Walk-through of a minibinder designed against a buckwheat seed storage protein

The target is 13S globulin seed storage protein 1 from Fagopyrum esculentum, Cupin type-1 domain.

Target sequence: QNVNRPSRADVFNPRAGRINTVNSNNLPILEFIQLSAQHVVLYKNAILGPRWNLNAHSALYVTRGEGRVQVVGDEGRSVFDDNVQRGQILVVPQGFAVVLKAGREGLEWVELKNDDNAITSPIAGKTSVLRAIPVEVLANSYDISTKEAF
Starting binder sequence: SPLSELEIALLIMKYIIKYVDKIDTDGPSEVKNDKGIRLKIRRLKGSIILVDFEIDDDDEDDIIDSIKDIISSYFGPDALDDEFIKLLKKILKN

The predicted pose of the binder on its target:
């Protein structure tokens, strides 16, 4: 297997949260779904993003807590900026950037997406892809603070 | 035992991802079933889709019927296939 596939490894930040890849041993329905799944836990007030789905649509089902989600569309305009909470599913088309900020109770979700990845870090990811994200999105989406972000 | 809330959500997510382009012509609508599941799918600005759902009943047949109705209503009857129904029944029986 490709050792450079971050979506197969646990990602852990003791201040912000964790991301785990989910497989059919944990969640048998994945044999039918044929999409990749991740379980994400953000600790209170933690921020994940900006991230975007270059090659795939994604869907996020909130299993615990609540938080603020901002989504920026193809043209650099905000198309969603609202709270999400347990029991809701948010579907983000490919090509959009997403930022999530957990509320005071934290935020957990399961995310489905294709195995094609454009995995970015909200602060440390100074890739060319991150540079394409409009500055307005970064400034309006959250206070960029390394102590609260992945 | 009944399908878990997570399993039902994941099935709905798969269908929405698969059929996202076919949803883009409708405004938000709610499919209310008198049994099983209540679902509201809202297509928002920029093709963002927000879904609220609630499980009202733990009867397996009611849940299966609700999922069939929801998928047929939002994605058309051709979206239902034998493999999907077989999977639902397998999950419910385990």
């Amino acid at each position: 297997q490709n050792v450079n596939r971050p979506s197969r490894a646990d990602v852990f930040n003791p201040r912000a949260g964790r991301i785990n890849t989910v497989n059919s041993n944990n969640l048998p329905i994945l044999e039918f779904i044929q999409l990749s799944a991740q379980h994400v836990v953000l600790y209170k007030n933690a921020i994940l993003g900006p991230r975007w789905n270059l090659n795939a649509h994604s869907a996020l089902y909130v299993t615990r807590g609540e938080g603020r989600v901002q989504v920026v569309g193809d043209e650099g305009r905000s198309v969603f900026d609202d709270n999400v909470q347990r029991g809701q599913i948010l579907v983000v088309p490919q090509g959009f950037a997403v930022v999530l900020k957990a509320g005071r109770e934290g935020l957990e979700w399961v995310e489905l997406k294709n195995d094609d990845n454009a995995i970015t870090s909200p602060i440390a990811g100074k890739t060319s892809v991150l540079r394409a994200i409009p500055v307005e999105v970064l400034a309006n989406s959250y206070d960029i603070s390394t102590k609260e972000a992945f | 035992s009944p399908l878990s809330e997570l399993e039902i959500a994941l099935l709905i997510m798969k269908y929405i991802i698969k059929y996202v382009d076919k949803i883009d012509t409708d405004g938000p609508s709610e499919v209310k079933n008198d049994k099983g599941i209540r679902l509201k799918i809202r297509r928002l600005k920029g093709s963002i889709i927000l879904v609220d759902f609630e499980i009202d009943d733990d009867d397996e047949d009611d849940i299966i019927d609700s999922i069939k109705d929801i998928i047929s209503s939002y994605f058309g009857p051709d979206a239902l296939d034998d493999e999907f129904i077989k999977l639902l029944k397998k999950i419910l029986k385990n």

Each structure described here, and each effect on binding, is a computed judgement resting on how a structure prediction model scored the interface, not a laboratory measurement.

Mutant 1. This mutant carried four mutations to the starting design: L11I and K90E on helices, K45P on the first strand and F53L on the second. It came out ahead in the prediction and became the running best. Residue 11 kept its contact with the target's Ile29, and residue 90 had no steady partner before or after. Lys45 had lain against the target's Val79, which Pro45 only grazed. Phe53 had rested on the target's Tyr61; Leu53 gave that up, but its backbone now hydrogen-bonded to Gly87. Nearby, the binder's Leu50 gained the target's Leu90, while Ile16 lost Val91. The contacts do not show which mutation mattered.

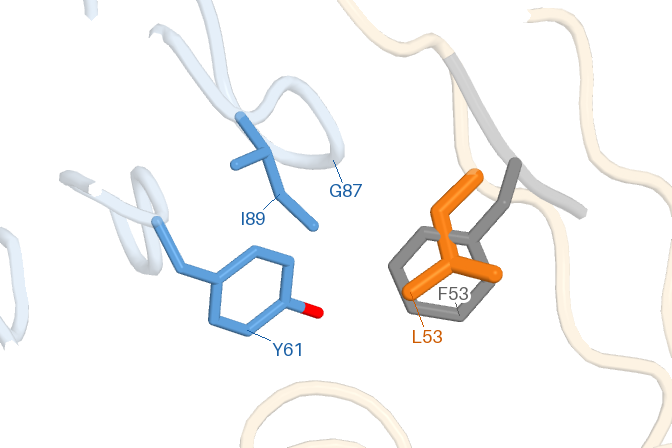
F53L in the first mutant, with the old side chain in gray, the new one in orange and the target's Tyr61, Gly87 and Ile89 in blue. These views use one predicted model apiece and draw its polar contacts as dashes; only those that persist from model to model count as bonds in the text.

Mutant 2. Next came M13D on the first helix, R42N on the first strand, and V51Y and L53S on the second strand. The predicted effect was strongly negative, and the running best stayed as it was. In that design Met13 sat among the target's Ala59, Leu60, Tyr61, Ile89 and Leu112, a largely greasy patch. Arg42 only brushed Gln88, while the backbones of Val51 and Leu53 hydrogen-bonded to Ile89 and Gly87. The model found no dependable placement for the mutant, so its new contacts cannot be read. A negative charge at position 13 would suit that greasy patch poorly, which may have contributed, but the four mutations were not separated.

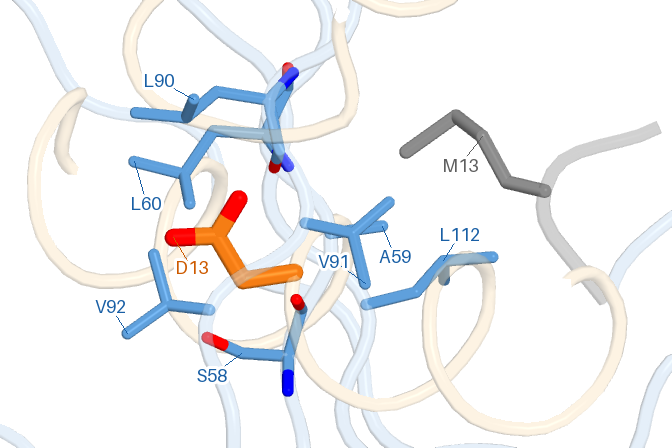
M13D laid onto the earlier design's pose, with the target's Ser58, Ala59, Leu60, Leu90, Val91, Val92 and Leu112.

Mutant 3. Here I17Y on the first helix was combined with S47A, L50M and L53Y on the second strand. The mutant fell far behind the running best in the prediction and was dropped. Ile17 had nestled against the target's Ser58, Ala59, Leu112 and Asn114. Leu50 had covered Gln88 and Leu90, Ser47 had lightly touched Val91 and Pro93, and Leu53 had held Gly87 through its backbone. Again no reliable placement emerged. Tyrosine is much bulkier than isoleucine, so position 17 may have lacked room for it, though this remains an inference from a mixed set.

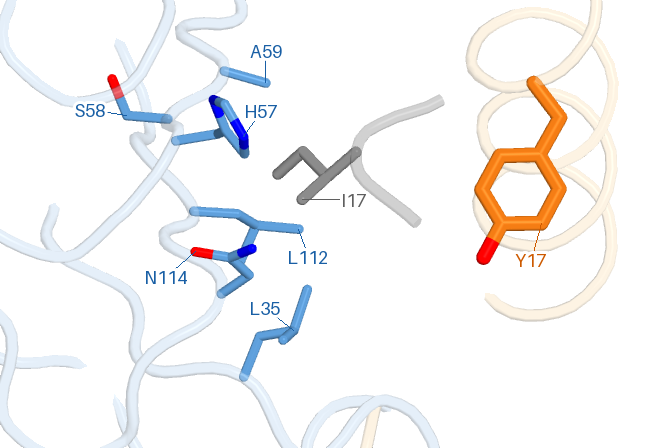
I17Y laid onto the earlier design's pose, with the target's Leu35, His57, Ser58, Ala59, Leu112 and Asn114.

Mutant 4. The mutations were L6M and L10F on the first helix, P45Y on the first strand and L53F on the second. The predicted effect was negative, though less severely than in the two mutants before it, and the running best was kept. Met6 held all of Leu6's partners: the target's Leu27, Tyr61 and Val110. Phe10 kept Leu27 and Leu112 and added Ile29, Leu30, Ile33 and Val110, while Tyr45 settled on Val79. Against these gains, position 53 lost its backbone hydrogen bond to Gly87, and Ile48 lost Phe80. More contacts did not mean a better prediction, and the contacts alone do not explain why.

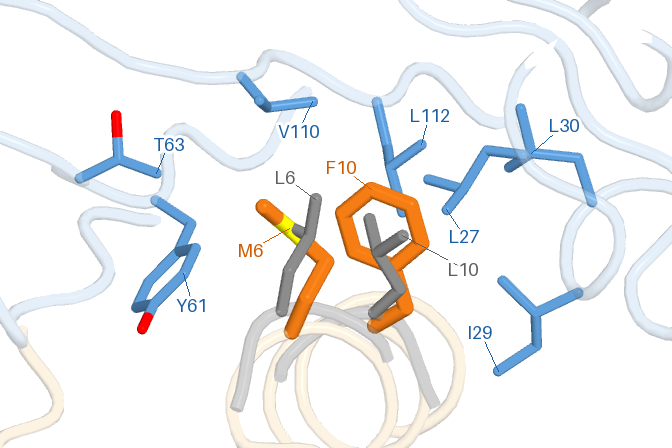
L6M and L10F, with the target's Leu27, Ile29, Leu30, Tyr61, Thr63, Val110 and Leu112.

Mutant 5. This one joined M13L and V20F on the first helix to I48Y and L50M on the second strand. It came out far behind in the prediction, leaving the running best unchanged. Leu13 lost the target's Leu60 and Tyr61, although Phe20 kept His57 and added Val91 and Pro93. Tyr48 kept Val71 and Phe80 but lost Val79 and Phe96, and Met50 exchanged Leu90 for Phe80. Lys14 also lost its side-chain hydrogen bond to the backbone of Ile33. One plausible factor is that tyrosine brought a polar hydroxyl to position 48, where the target's surface is greasy.

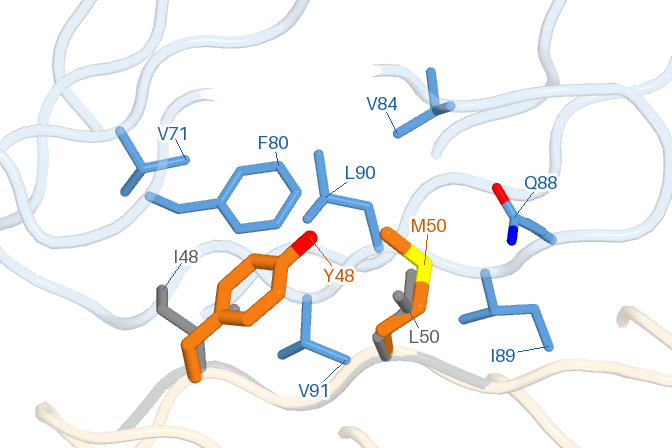
I48Y and L50M, with the target's Val71, Phe80, Val84, Gln88, Ile89, Leu90 and Val91.

Mutant 6. I11M and M13F on the first helix were tried together with L44G on the first strand and L53F on the second. The predicted effect was strongly negative, so none of the four was carried forward. Met11 had only a faint contact with the target's Ile29. Phe13 kept Ala59 and Leu112 and picked up Leu35, Ser58 and Val91, but lost Leu60, Tyr61 and Ile89. Phe53 reached Tyr61 and Ile89 at the cost of the backbone bond to Gly87. Glycine has no side chain with which to cover Phe80, as Leu44 had done, and that loss may have been part of the problem.

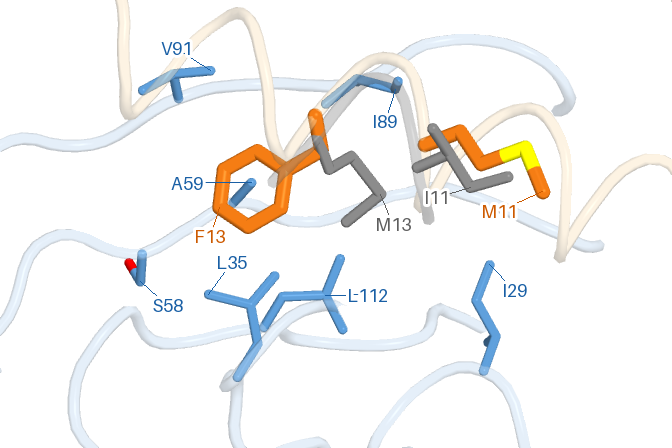
I11M and M13F, with the target's Ile29, Leu35, Ser58, Ala59, Ile89, Val91 and Leu112.

Mutant 7. The set was L6Y, A9G and V20T, all on the first helix, with L53A on the second strand. In the prediction it landed far behind, and the running best stood. Before the change, Leu6 covered the target's Leu27, Tyr61 and Val110, Ala9 met Tyr61, Val20 lay on His57, and the backbone of Leu53 held Gly87. The model could not place this mutant with confidence. Three of the mutations traded greasy side chains for smaller or more polar ones, which may have weakened the fit, but no single one can be blamed.

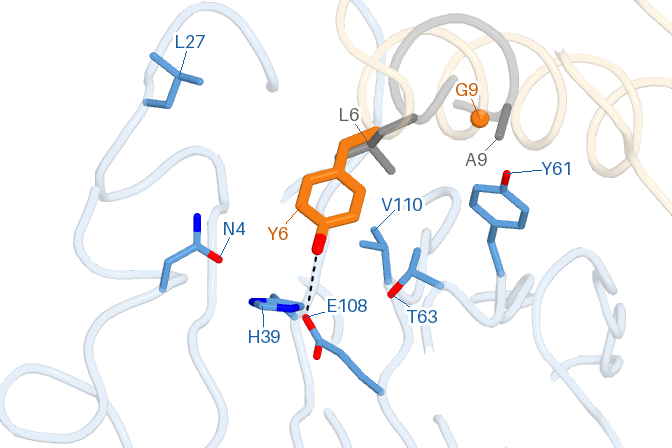
L6Y and A9G, with the target's Asn4, Leu27, His39, Tyr61, Thr63, Glu108 and Val110.

Mutant 8. A single mutation, L87I, was made on the third helix. The predicted effect was about neutral, and the running best was retained. Both side chains rested on the target's Phe32. Leucine and isoleucine are equally greasy and the same size, which probably explains why the swap changed so little.

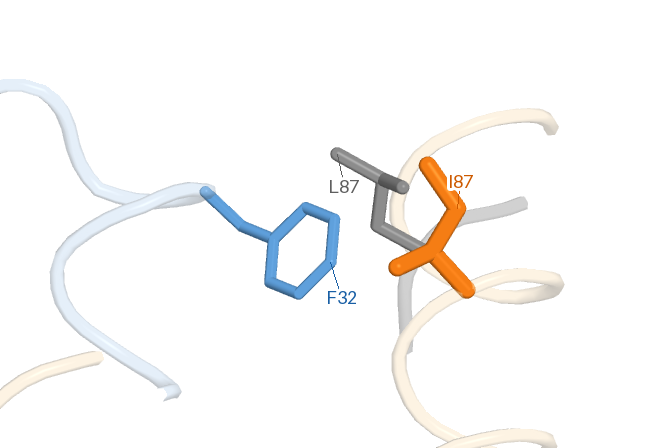
L87I, with the target's Phe32.

Mutant 9. This mutant combined A9F and L10I on the first helix, G46F in a loop and L53R on the second strand. It came out far behind in the prediction and was set aside. Phe9 kept the target's Tyr61 and added Ile89, and Phe46 settled on Phe96. Ile10 kept Leu112 but lost Leu27, and Arg53 merely grazed Gly87, without the backbone bond. Elsewhere on the helix, Leu6 lost Leu27, while Glu7 and Ile11 both lost Ile29. Phenylalanine is far larger than alanine, so it may have disturbed its neighbours on the helix, though the other mutations could have done so too.

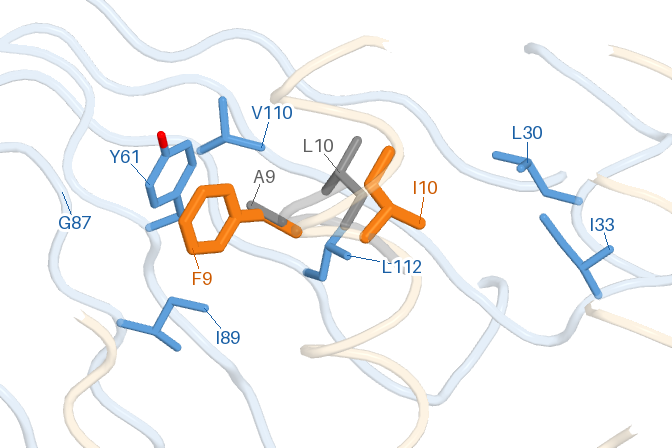
A9F and L10I, with the target's Leu30, Ile33, Tyr61, Gly87, Ile89, Val110 and Leu112.

Mutant 10. E7Q, on the first helix, was tested alone. It matched the running best in the prediction, which was therefore left unchanged. Gln7 lay against the target's Ile29 just as Glu7 had. The two side chains are close in size and differ mainly in charge, so the negative charge here probably matters little.

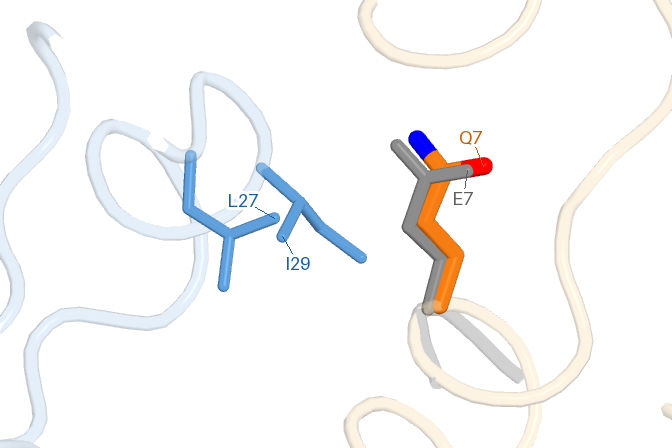
E7Q, with the target's Leu27 and Ile29.

Mutant 11. L10M, also on the first helix, was another single mutation. Its predicted effect was roughly nil, and the running best was kept. Met10 held the target's Leu27 and Leu112 and added Leu30, while nearby Met13 lost Leu60. Methionine is greasy and about as large as leucine, which likely accounts for the even result.

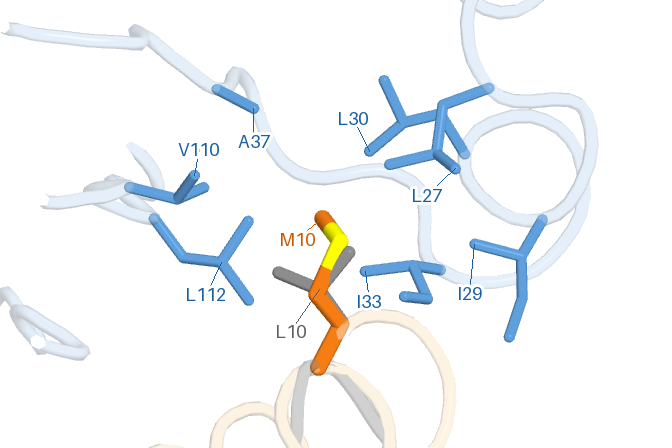
L10M, with the target's Leu27, Ile29, Leu30, Ile33, Ala37, Val110 and Leu112.

Mutant 12. L44F, on the first strand, was made alone. The predicted effect was positive, and this mutant became the running best. Leu44 had already sat on the target's Phe80, and Phe44 stayed there; Ile16 on the first helix also regained Val91. Because nothing else changed, the gain belongs to this mutation. A likely reason is that the larger aromatic ring covers the target's own aromatic ring better than leucine did.

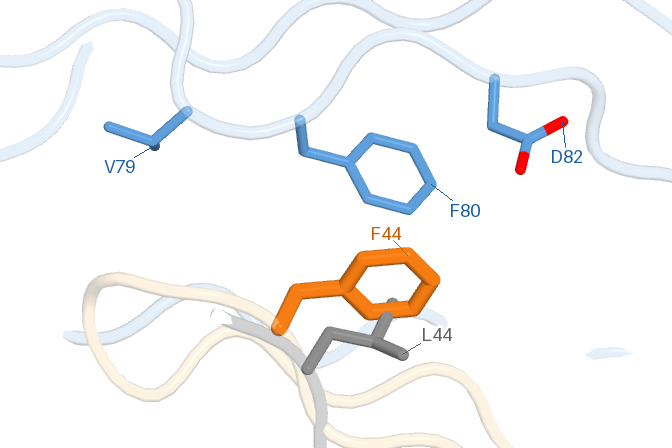
L44F, with the target's Val79, Phe80 and Asp82.

Mutant 13. On the new running best, M13L and R42P were combined with L87F and E90F on the third helix. The mutant came out far behind in the prediction and was not kept. Leu13 lost only the target's Leu60. Phe87 moved from Phe32 to Ile33, and Phe90 left Phe32 for a faint touch on Ile29. On the first helix, Leu6 lost Tyr61, Glu7 lost Ile29 and Leu10 lost Leu27, despite new contacts from Glu5, Lys14 and Ile17. Two bulky rings on the third helix may have disturbed how the helices sat, but the test does not isolate them.

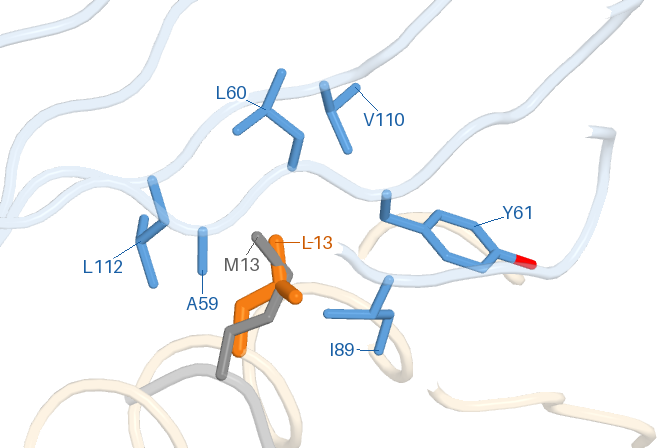
M13L, with the target's Ala59, Leu60, Tyr61, Ile89, Val110 and Leu112.

Mutant 14. E7V, I11F and I17T on the first helix were joined by R42A on the first strand. The predicted effect was strongly negative, and the running best remained. Val7 and Phe11 both lost the target's Ile29. Thr17 gave up Ser58, Ala59, Leu112 and Asn114 and met only His57. The salt bridge between the binder's Glu5 and the target's Arg86 also disappeared. Threonine is smaller and more polar than isoleucine, which may explain part of the loss around position 17.

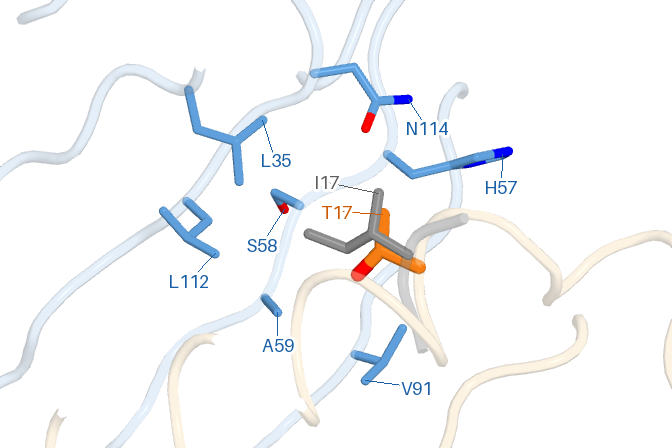
I17T, with the target's Leu35, His57, Ser58, Ala59, Val91, Leu112 and Asn114.

Mutant 15. P45M, on the first strand, was tested alone. The prediction put it level with the running best, which stayed in place. Met45 lay firmly on the target's Val79, which Pro45 had only grazed. The extra contact brought no visible benefit, and the contacts do not say why.

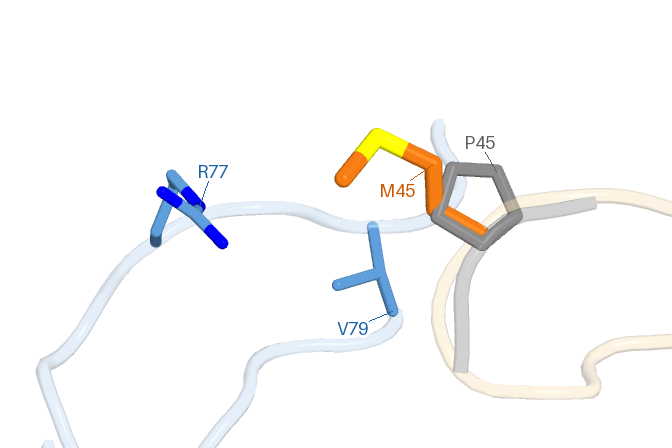
P45M, with the target's Arg77 and Val79.

Mutant 16. The mutations were I11L, I12T and M13F on the first helix, plus F44L, which undid the mutation of mutant 12. The mutant came out far behind in the prediction, and the running best was unchanged. The binder shifted on the target. Leu11 lost Ile29, and Phe13 exchanged Leu60, Tyr61 and Ile89 for Leu35, Ser58, Lys113 and Asn114. Thr12 gained Ile89, and Leu44 still reached Phe80. Phenylalanine's bulky ring at position 13 may have helped to push the helix out of place, but the cause was not isolated.

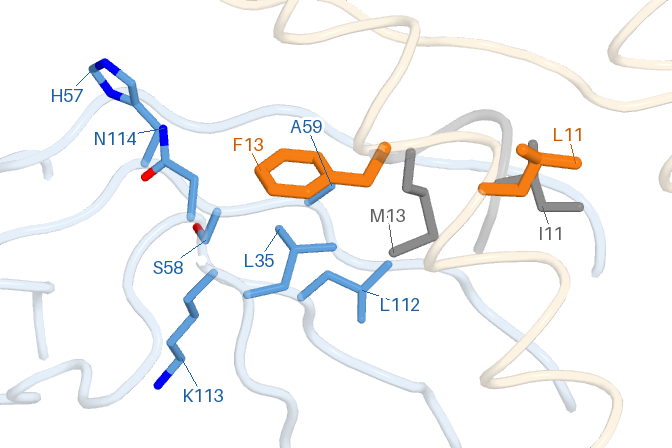
I11L and M13F, with the target's Leu35, His57, Ser58, Ala59, Leu112, Lys113 and Asn114.

The overall best was mutant 12, which differs from the starting design by L11I, L44F, K45P, F53L and K90E.

Final binder sequence: SPLSELEIALIIMKYIIKYVDKIDTDGPSEVKNDKGIRLKIRRFPGSIILVDLEIDDDDEDDIIDSIKDIISSYFGPDALDDEFIKLLKEILKN

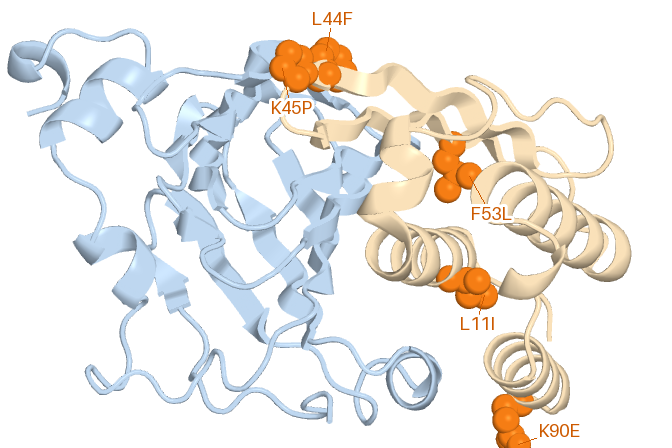
The whole final complex, with the target in pale blue, the binder in pale orange and the side chains that differ from the start as orange spheres.

What this target wants, as far as the predictions go, is a greasy first helix laid across its greasy surface. Position 13 sits at the centre of that contact, and the predictions favor keeping methionine: aspartate, leucine and phenylalanine all appeared only in mutants that fell far behind, though always with other mutations. Position 17 seems to want isoleucine, with the same caution about tyrosine and threonine. Position 10 is more forgiving, since methionine alone matched leucine. Position 7 needs no charge, since glutamine did as well as glutamate.

The clearest lesson is at position 44, where phenylalanine over the target's Phe80 was favored on its own. At position 48, a greasy isoleucine looks safer than tyrosine, though that was tested only in company. The second strand also pairs through its backbone with the target's Gly87, Ile89 and Val91. Leucine at position 53 went with the Gly87 bond, and every replacement tried there belonged to a mutant that came out behind. On the third helix, leucine or isoleucine at position 87 suits Phe32 equally well.

What to avoid, on this evidence, is charge or extra polarity in the greasy centre, bulky rings where the helix already fits closely, and counting contacts as if each were a gain. Mutants 4 and 15 both added contacts without a better prediction.